# Shaping a nanobody interface on coral coagulation factor V

This site poses a problem of mixed chemistry: hydrophobic side chains lie among charged and polar groups, spread over strands and loops. A binder has to cover the greasy parts without leaving buried polar groups short of partners. The target is coagulation factor V from stony corals (Scleractinia), possibly a single domain of it, and the binder is a nanobody.

Target sequence: MVCHRPSPILLIGLLCFVLTFGEEGDNGCFEALGIQSGEFDDGEIAASSMLKNFSSTDAWCPPKVDENQYLQVDLSRKTEITKLATQGEIGSKDRHVKTYALLYSDDGKKWKQYESHGKEKIFQANNDSFTVHHNLLDKPLVTRYIRVNPRTWENAICLRLELYGCDV

Starting nanobody: EVQLVESGGGLVQAGGSLRLSCAASGFTVSRSNMGWYRQAPGKQRVVVASILPNGGTGYANSVKGRFTISRDNAKNTVYLQMNSLKPEDTAVYYCARQRKFSLDRVDSWGQGTQVTVSS

Folding the sequences together gives this model.
């Protein structure tokens, strides 16, 4: 810390080189958990409703569109969740989730709402169907089950999801 | 082994066009989420276009209407047609295979091809 005031030339060359070490996101508890990866099978992802031919690599677009829809992930064991990423449906229809809430559970039966400052946290999400939006949790969540519950959307509920965290 | 080889970059005047190609080997592009990324000097690498296995395409707002991503499955090649180029499009352009089951992670990068747009 004491020598962080080098010349502009050294700052551009040396400090930028040293500081770029942290850019790739290897920071402990921010690894993508791999929704529908080899660690998750079709039984570990559930939804309140879905089209019959839904694929885990496609956007989840429930046929029923209201505030009661959710996409649920069973992480198989208690996992620390630190960040989410969301995207709409890639294509020309511009269908995406604009805001969502989170619910979580240790047993898949008793559900709690994720809160910030003593009230339900409503996350701002996507403004278009292409851009990935990241949400850092104010307080990391240690849980086995998580539900993403869309609250507002454009044209329809369509969501692609990734969770970030680490084993506990 | 997965390889991605970009070509088609170069110097072009503003308003001009270039077509980038990405020859892929070691996997089938039509079964992967593929993207074009760019990195301007001193900035972070950002996605500009994606194409999904089902053929769906998406674009960053800064290039929508000017750039078109496509692929030729018989040649296992992804393309980026860049029209109406602006000086702010100057960057190294990378072809990438996005990691399976991840929204923003890349598992394979090409070496990149320089695009320079002069005023």
């Amino acid at each position: 810390m004491v020598c962080h005031r080098p010349s502009p030339i050294l700052l551009i060359g040396l400090l930028c080189f040293v500081l770029t070490f942290g850019e790739e996101g290897d920071n402990g508890c921010f690894e993508a958990l791999g929704i529908q990866s080899g660690e998750f099978d079709d039984g570990e992802i559930a939804a309140s409703s879905m089209l019959k031919n839904f694929s885990s690599t496609d956007a989840w677009c429930p046929p029923k569109v209201d505030e009661n829809q959710y996409l649920q992930v069973d992480l198989s064991r208690k996992t620390e969740i630190t960040k989410l990423a969301t995207q709409g449906e890639i294509g020309s229809k511009d269908r995406h989730v604009k805001t969502y809430a989170l619910l979580y559970s240790d047993d898949g039966k008793k559900w709690k709402q994720y809160e910030s400052h003593g009230k339900e946290k409503i996350f701002q999400a996507n403004n278009d169907s292409f851009t990935v939006h990241h949400n850092l949790l104010d307080k990391p969540l240690v849980t086995r089950y998580i539900r993403v519950n869309p609250r507002t959307w454009e044209n329809a509920i369509c969501l692609r999801l990734e969770l970030y965290g680490c084993d506990v | 082994e997965v390889q991605l080889v970009e070509s088609g970059g170069g110097l072009v005047q503003a308003g001009g066009s270039l077509r980038l190609s990405c020859a892929a080997s070691g996997f089938t592009v039509s079964r992967s989420n593929m993207g074009w990324y760019r990195q301007a000097p001193g900035k972070q690498r950002v996605v500009v276009a994606s194409i999904l296995p089902n053929g769906g395409t998406g674009y960053a707002n800064s290039v929508k209407g000017r750039f078109t991503i496509s692929r030729d499955n018989a040649k296992n090649t992804v393309y980026l047609q860049m029209n109406s180029l602006k000086p702010e499009d100057t960057a190294v352009y990378y072809c990438a295979r996005q990691r399976k089951f991840s929204l923003d992670r890349v598992d394979s990068w090409g070496q990149g091809t320089q695009v320079t747009v002069s005023s």

Numbering runs sequentially along each chain and follows no antibody scheme. All structures and outcomes here are computed predictions, with no binding measurements behind them.

At the start, the nanobody's framework residue V47 and CDR2 residue S50 rest against target F130, while its L52 meets target I90. In CDR3, F101 lies against target G34 and S37, L103 sits on the strands, and D104 hydrogen-bonds to target H134. Each variant makes one swap in the current lead, the best design so far, and is compared with it.

## CDR2 beside target F130 and I90

Swapping S to N at position 50 is expected to hurt badly. Serine fits against target F130, whereas the asparagine variant has no reliable placement on the target. The longer amide may crowd this spot, and serine stays.

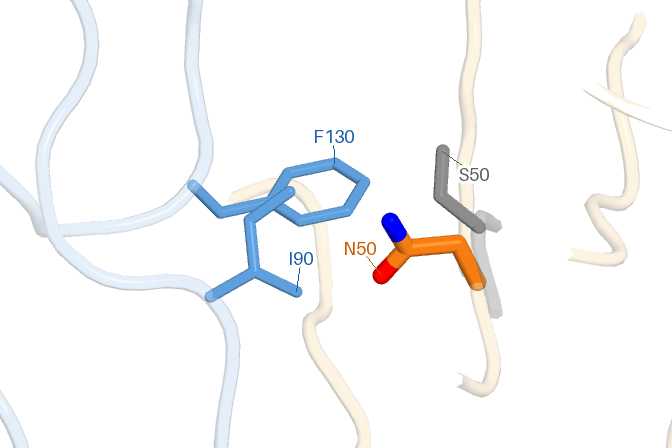
S to N at position 50 near target I90 and F130, with the old side chain gray, the new one orange and target residues blue. Throughout, dashed lines are the polar contacts of just the one model drawn; the discussion ignores those that don't recur across predictions.

G to N at position 56 is expected to help. Glycine only grazes target I90, but asparagine lies against it and hydrogen-bonds to its backbone. The gain probably reflects a useful principle: even a hydrophobic residue offers polar backbone atoms to pair with. This variant becomes the current lead.

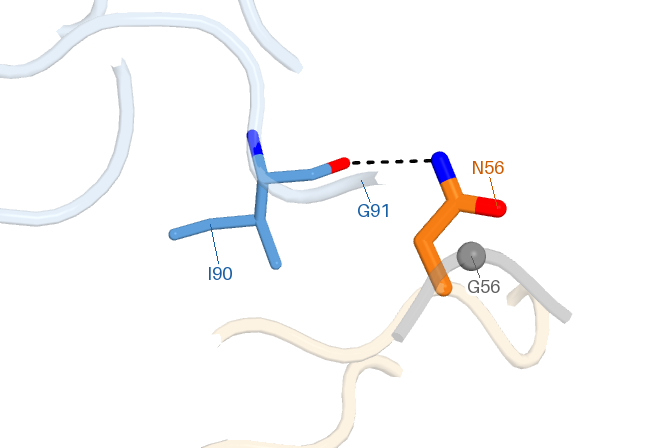
G to N at position 56, with target I90 and G91.

## CDR3 and CDR2 against the target loops

In CDR3, changing F to G at position 101 is expected to help. The ring's contacts with target G34 and S37 give way to faint ones with G34 through S37 and E162. Contacts alone do not explain the gain, though glycine may let the loop settle more comfortably. The current lead now carries N56 and G101.

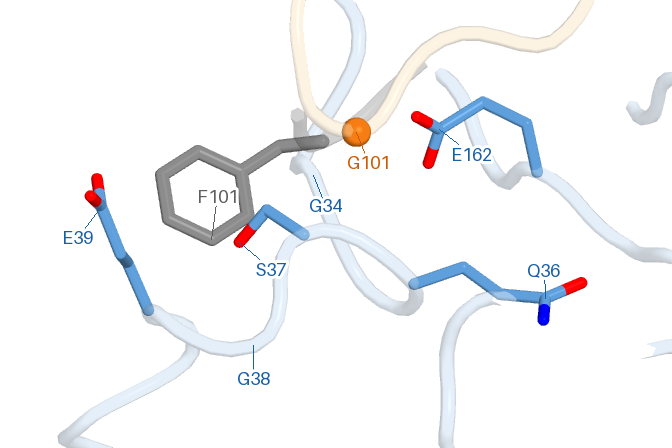
F to G at position 101, with target G34, Q36, S37 and E162.

The swap of G to I at position 58, in CDR2, is expected to hurt severely. Glycine sits just within reach of target I90 and F130, and with isoleucine no dependable complex emerges. A branched side chain may have too little room here, so glycine is kept.

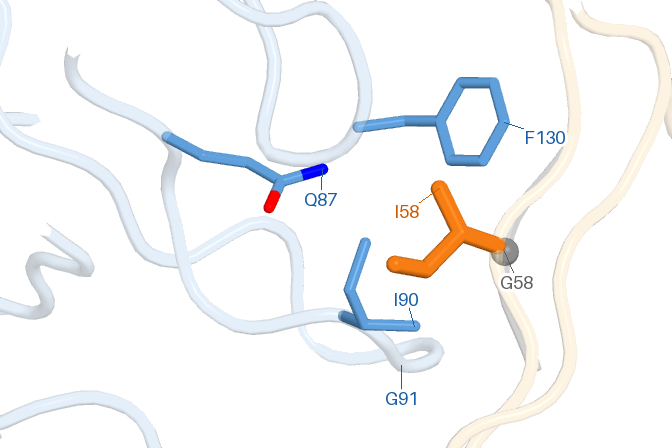
G to I at position 58, laid onto the earlier design's pose beside target I90, G91 and F130.

## Around the strands and their neighboring loops

Replacing R with Y at position 105 in CDR3 is expected to make little difference. Arginine hydrogen-bonds to the backbone of target F30, while tyrosine finds no lasting partner. That bond appears dispensable, but the swap is not carried forward.

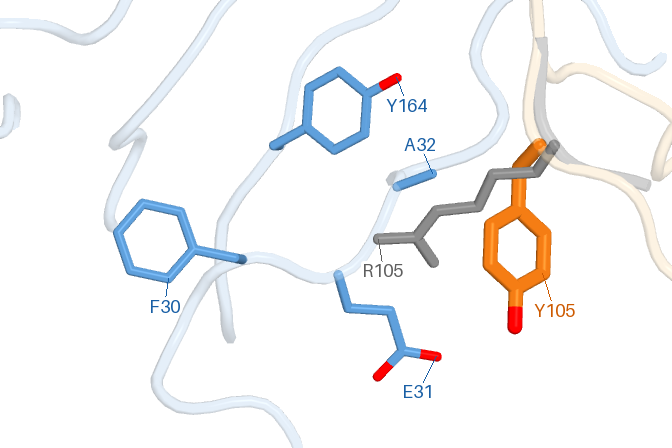
R to Y at position 105, with target F30, A32 and Y164.

L to I at position 103 is expected neither to help nor to hurt. Isoleucine keeps leucine's contacts with target A85, T86, V132, R160, L161 and E162 and adds Q36, while binder K100 leaves target S37. An equally large hydrophobic group seems to do the same job. Leucine stays.

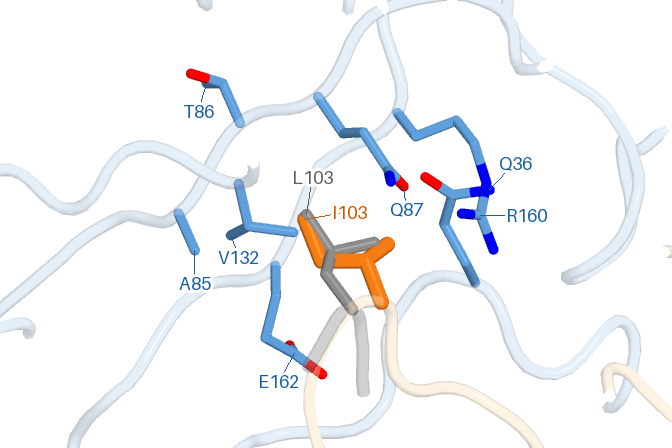
L to I at position 103, with target Q36, A85, V132 and R160.

Back in CDR2, T to E at position 57 is expected to be neutral. Both residues form a backbone-to-backbone hydrogen bond with target G91, which likely explains the tolerance. Binder P53 gains a contact with the target's own T57, but the current lead is unchanged.

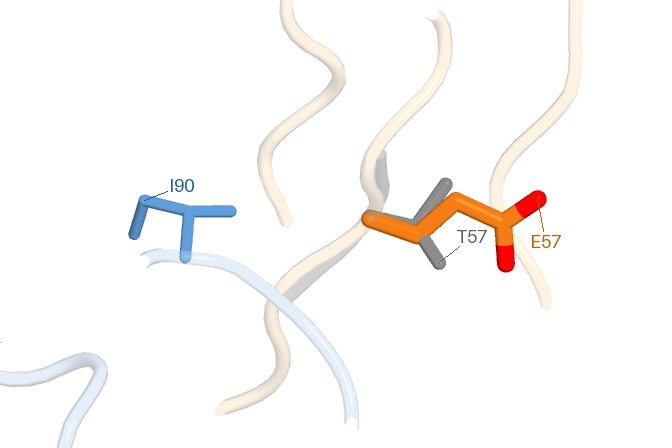
T to E at position 57 near target I90, with the old binder laid onto the new pose.

A variant with L to D at position 103 is expected to hurt greatly. Leucine's broad contact with the strands gives way to a complex too uncertain to interpret. Burying a short carboxylate near target A85, V132 and the acidic E162 is probably costly, and the swap is dropped.

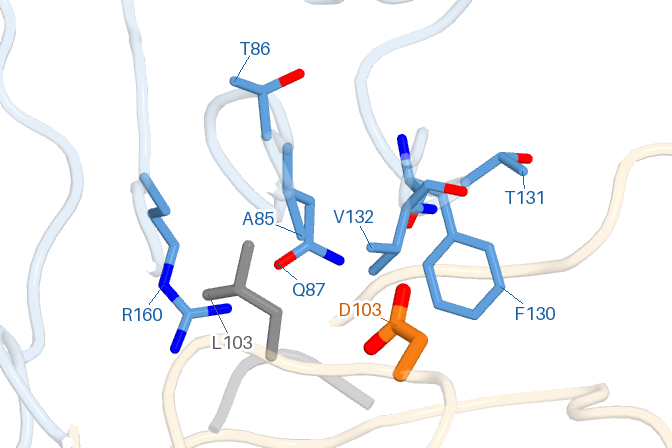
L to D at position 103, laid onto the earlier design's pose beside target A85, V132 and R160.

## Along the flanks of CDR3 and CDR2

Little change is expected from R to M at position 105. Methionine gives up the hydrogen bond to target F30 and merely brushes A32, again suggesting that this bond contributes little. Arginine remains.

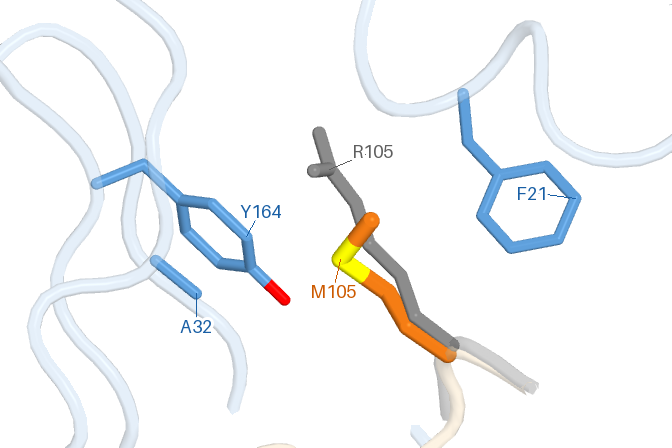
R to M at position 105 near target F21, A32 and Y164, with the old binder laid onto the new pose.

K to I at position 100 in CDR3 is expected to leave things much as they are. Lysine contacts target S37 and forms a salt bridge with E39, whereas isoleucine only skims S37. Salt bridges often gain little over contact with water, which may apply here. The current lead keeps lysine.

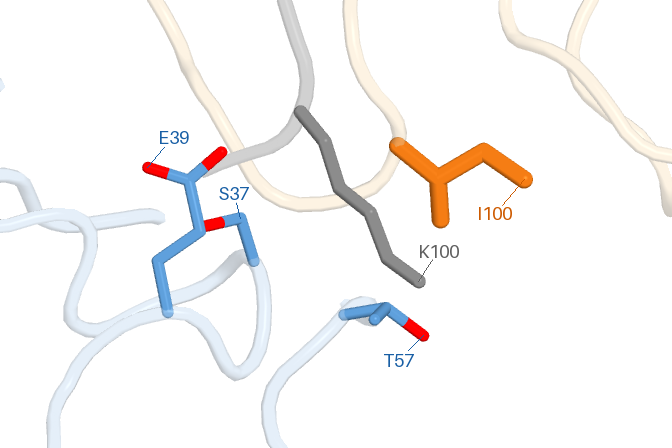
K to I at position 100, with target S37, E39 and T57.

For Y to V at position 59 in CDR2, no clear effect is expected. Neither side chain does more than graze target F130. Binder P53, N54 and A60 gain contacts with target T57, D58 and F130 respectively, yet these bring no net benefit, and tyrosine stays.

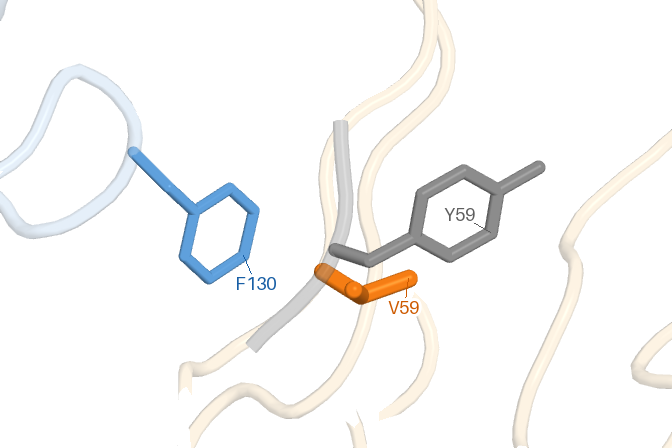
Y to V at position 59, with target F130.

Swapping N to W at position 56 is expected to hurt substantially. Tryptophan still rests on target I90 but loses the hydrogen bond to its backbone. Elsewhere, binder L103 reaches target Q36 and binder K100 leaves target S37. A bulky ring appears to be a poor substitute for a compact polar group, so N56 is retained.

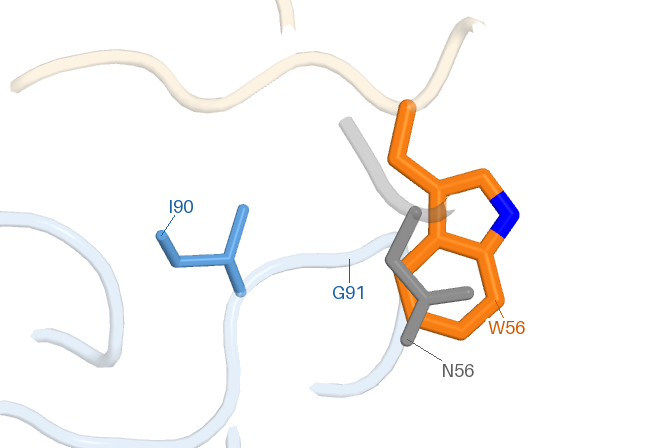
N to W at position 56, with target I90 and G91.

R to W at position 105 is expected to have no real effect. The ring trades the bond to target F30 for contact with A32 and Y164, and binder A60 meets target F130. Very different side chains thus fare alike here, and arginine is kept.

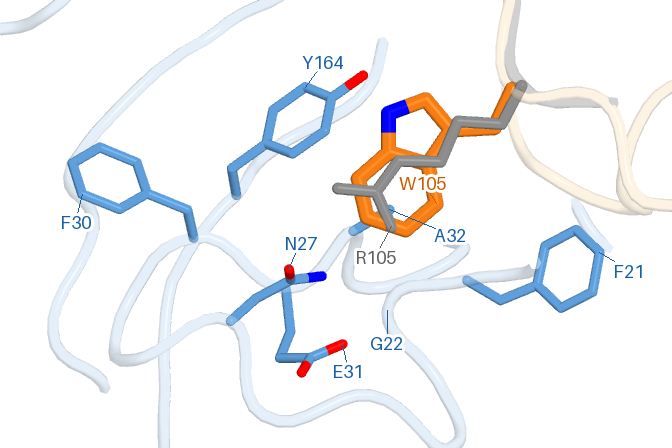
R to W at position 105, with target F30, A32 and Y164.

Changing R to H at position 99 in CDR3 is expected to help. Arginine has no consistent partner, whereas histidine hydrogen-bonds to target E39. New hydrogen bonds also link binder N61 to target D128 and the backbone of binder S102 to target R160. Binder K100 shifts from target S37 to T57, while binder N56 and D104 lose their close fit against target I90 and V132, respectively. The benefit may come from this wider adjustment as well as from histidine's own bond. H99 joins N56 and G101 in the current lead.

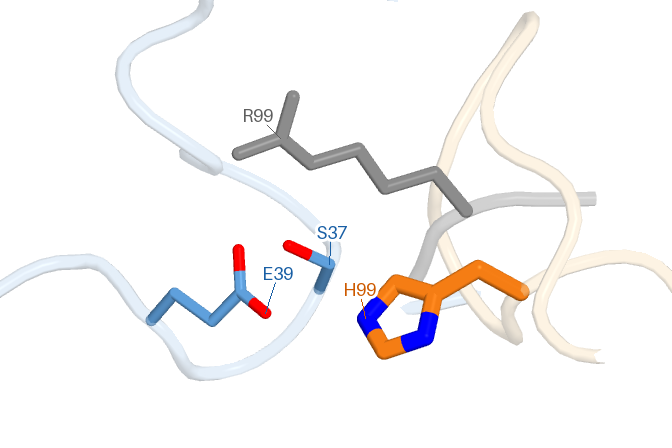
R to H at position 99, with target S37 and E39.

## The hydrophobic surfaces at target I90, F130 and V132

G to V at position 58 is expected to hurt sharply. Glycine's light touch on target I90 and F130 is replaced by an uncertain placement of the whole nanobody. As with isoleucine, crowding or a need for glycine's backbone flexibility could be responsible. Glycine stays.

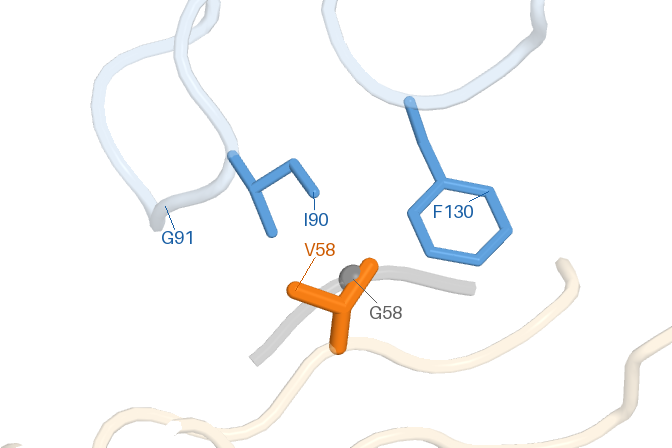
G to V at position 58, laid onto the earlier design's pose beside target I90, G91 and F130.

The swap of L to T at position 103 is expected to hurt a great deal. Threonine still reaches target V132 and R160 but loses A85, T86, Q87, L161 and E162. Binder D104 gains a hydrogen bond to target H134, and binder K100 leaves target T57. Threonine is probably too short and polar to cover this patch, and leucine remains.

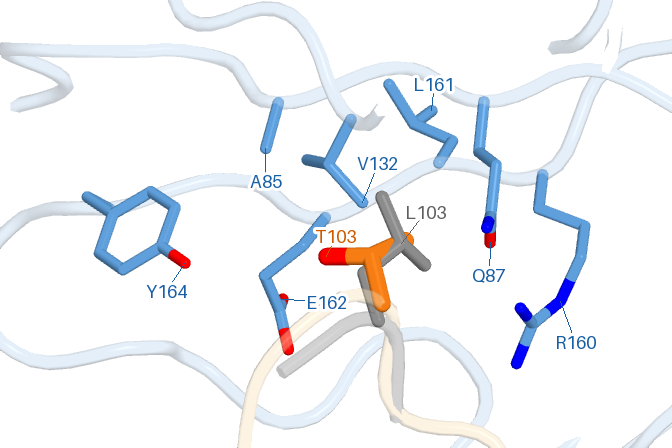
L to T at position 103, with target A85, Q87, V132, R160 and E162.

In CDR2, L to A at position 52 is expected to hurt. Alanine cannot maintain leucine's contact with target I90, and binder N56, N61 and K100 lose contacts with target G91, D128 and T57, respectively. New hydrogen bonds from the binder's G101 backbone to target R160 and from its D104 to target H134 do not compensate. Leucine, which may steady the wider interface, is kept.

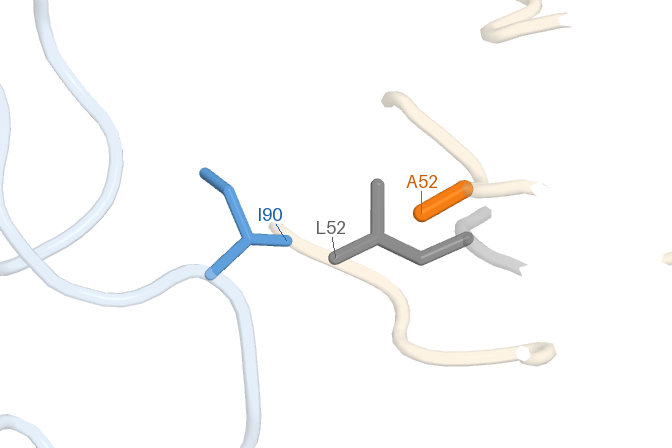
L to A at position 52, with target I90.

## CDR3 at the loop around target S37

A variant with G to Y at position 101 is expected to hurt. Where glycine makes only faint contact, tyrosine lies against target Q36, S37, G38, S56 and T57, and binder D104 bonds to target H134. However, the hydrogen bonds from binder H99 to target E39 and from binder S102 to target R160 disappear. Both phenylalanine and tyrosine trail glycine, suggesting that a ring here hinders the seating of CDR3. Glycine is retained.

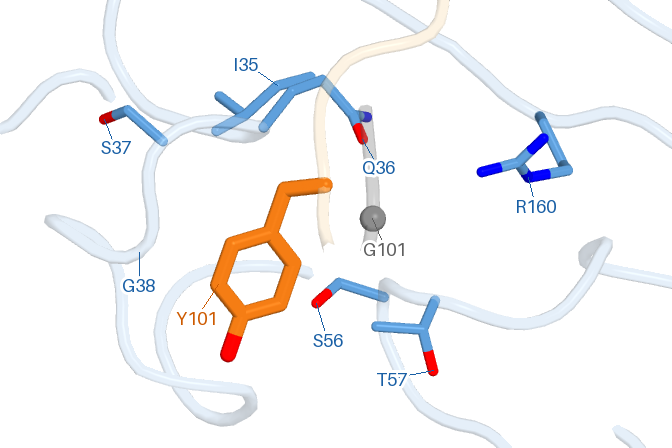
G to Y at position 101, with target Q36, S37, G38, S56, T57 and R160.

## The whole interface

The best design combines G to N at position 56, R to H at position 99 and F to G at position 101. Together these swaps are expected to help greatly relative to the start, and the interface is predicted with confidence.

Final nanobody: EVQLVESGGGLVQAGGSLRLSCAASGFTVSRSNMGWYRQAPGKQRVVVASILPNGNTGYANSVKGRFTISRDNAKNTVYLQMNSLKPEDTAVYYCARQHKGSLDRVDSWGQGTQVTVSS

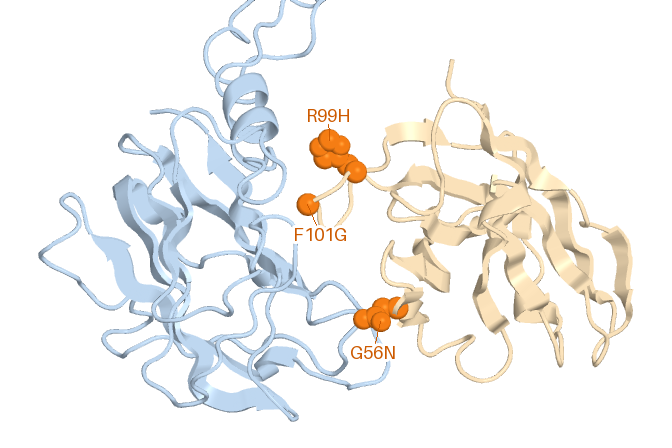
The final complex, with the target pale blue, the binder pale orange and side chains that differ from the start as orange spheres.

The predictions favor a binder built around hydrophobic contacts: leucine or isoleucine at position 103 on the strands near target V132, and leucine at 52 against target I90. Beside target F130, which binder V47 also touches, they favor small residues, with serine at 50 and glycine at 58.

Around these contacts, they favor asparagine at 56 to bond with the backbone of target I90, histidine at 99 to pair with target E39, and glycine at 101, probably to give CDR3 room. Binder positions 57, 59, 100 and 105 tolerate the swaps tried. Those comparisons precede H99, however, and in the final model binder R105 forms a salt bridge with target E39.

The choices predicted to weaken binding are aspartate or threonine at 103, alanine at 52, asparagine at 50, branched side chains at 58, tryptophan at 56 and aromatic rings at 101, even where a ring touches more of the target.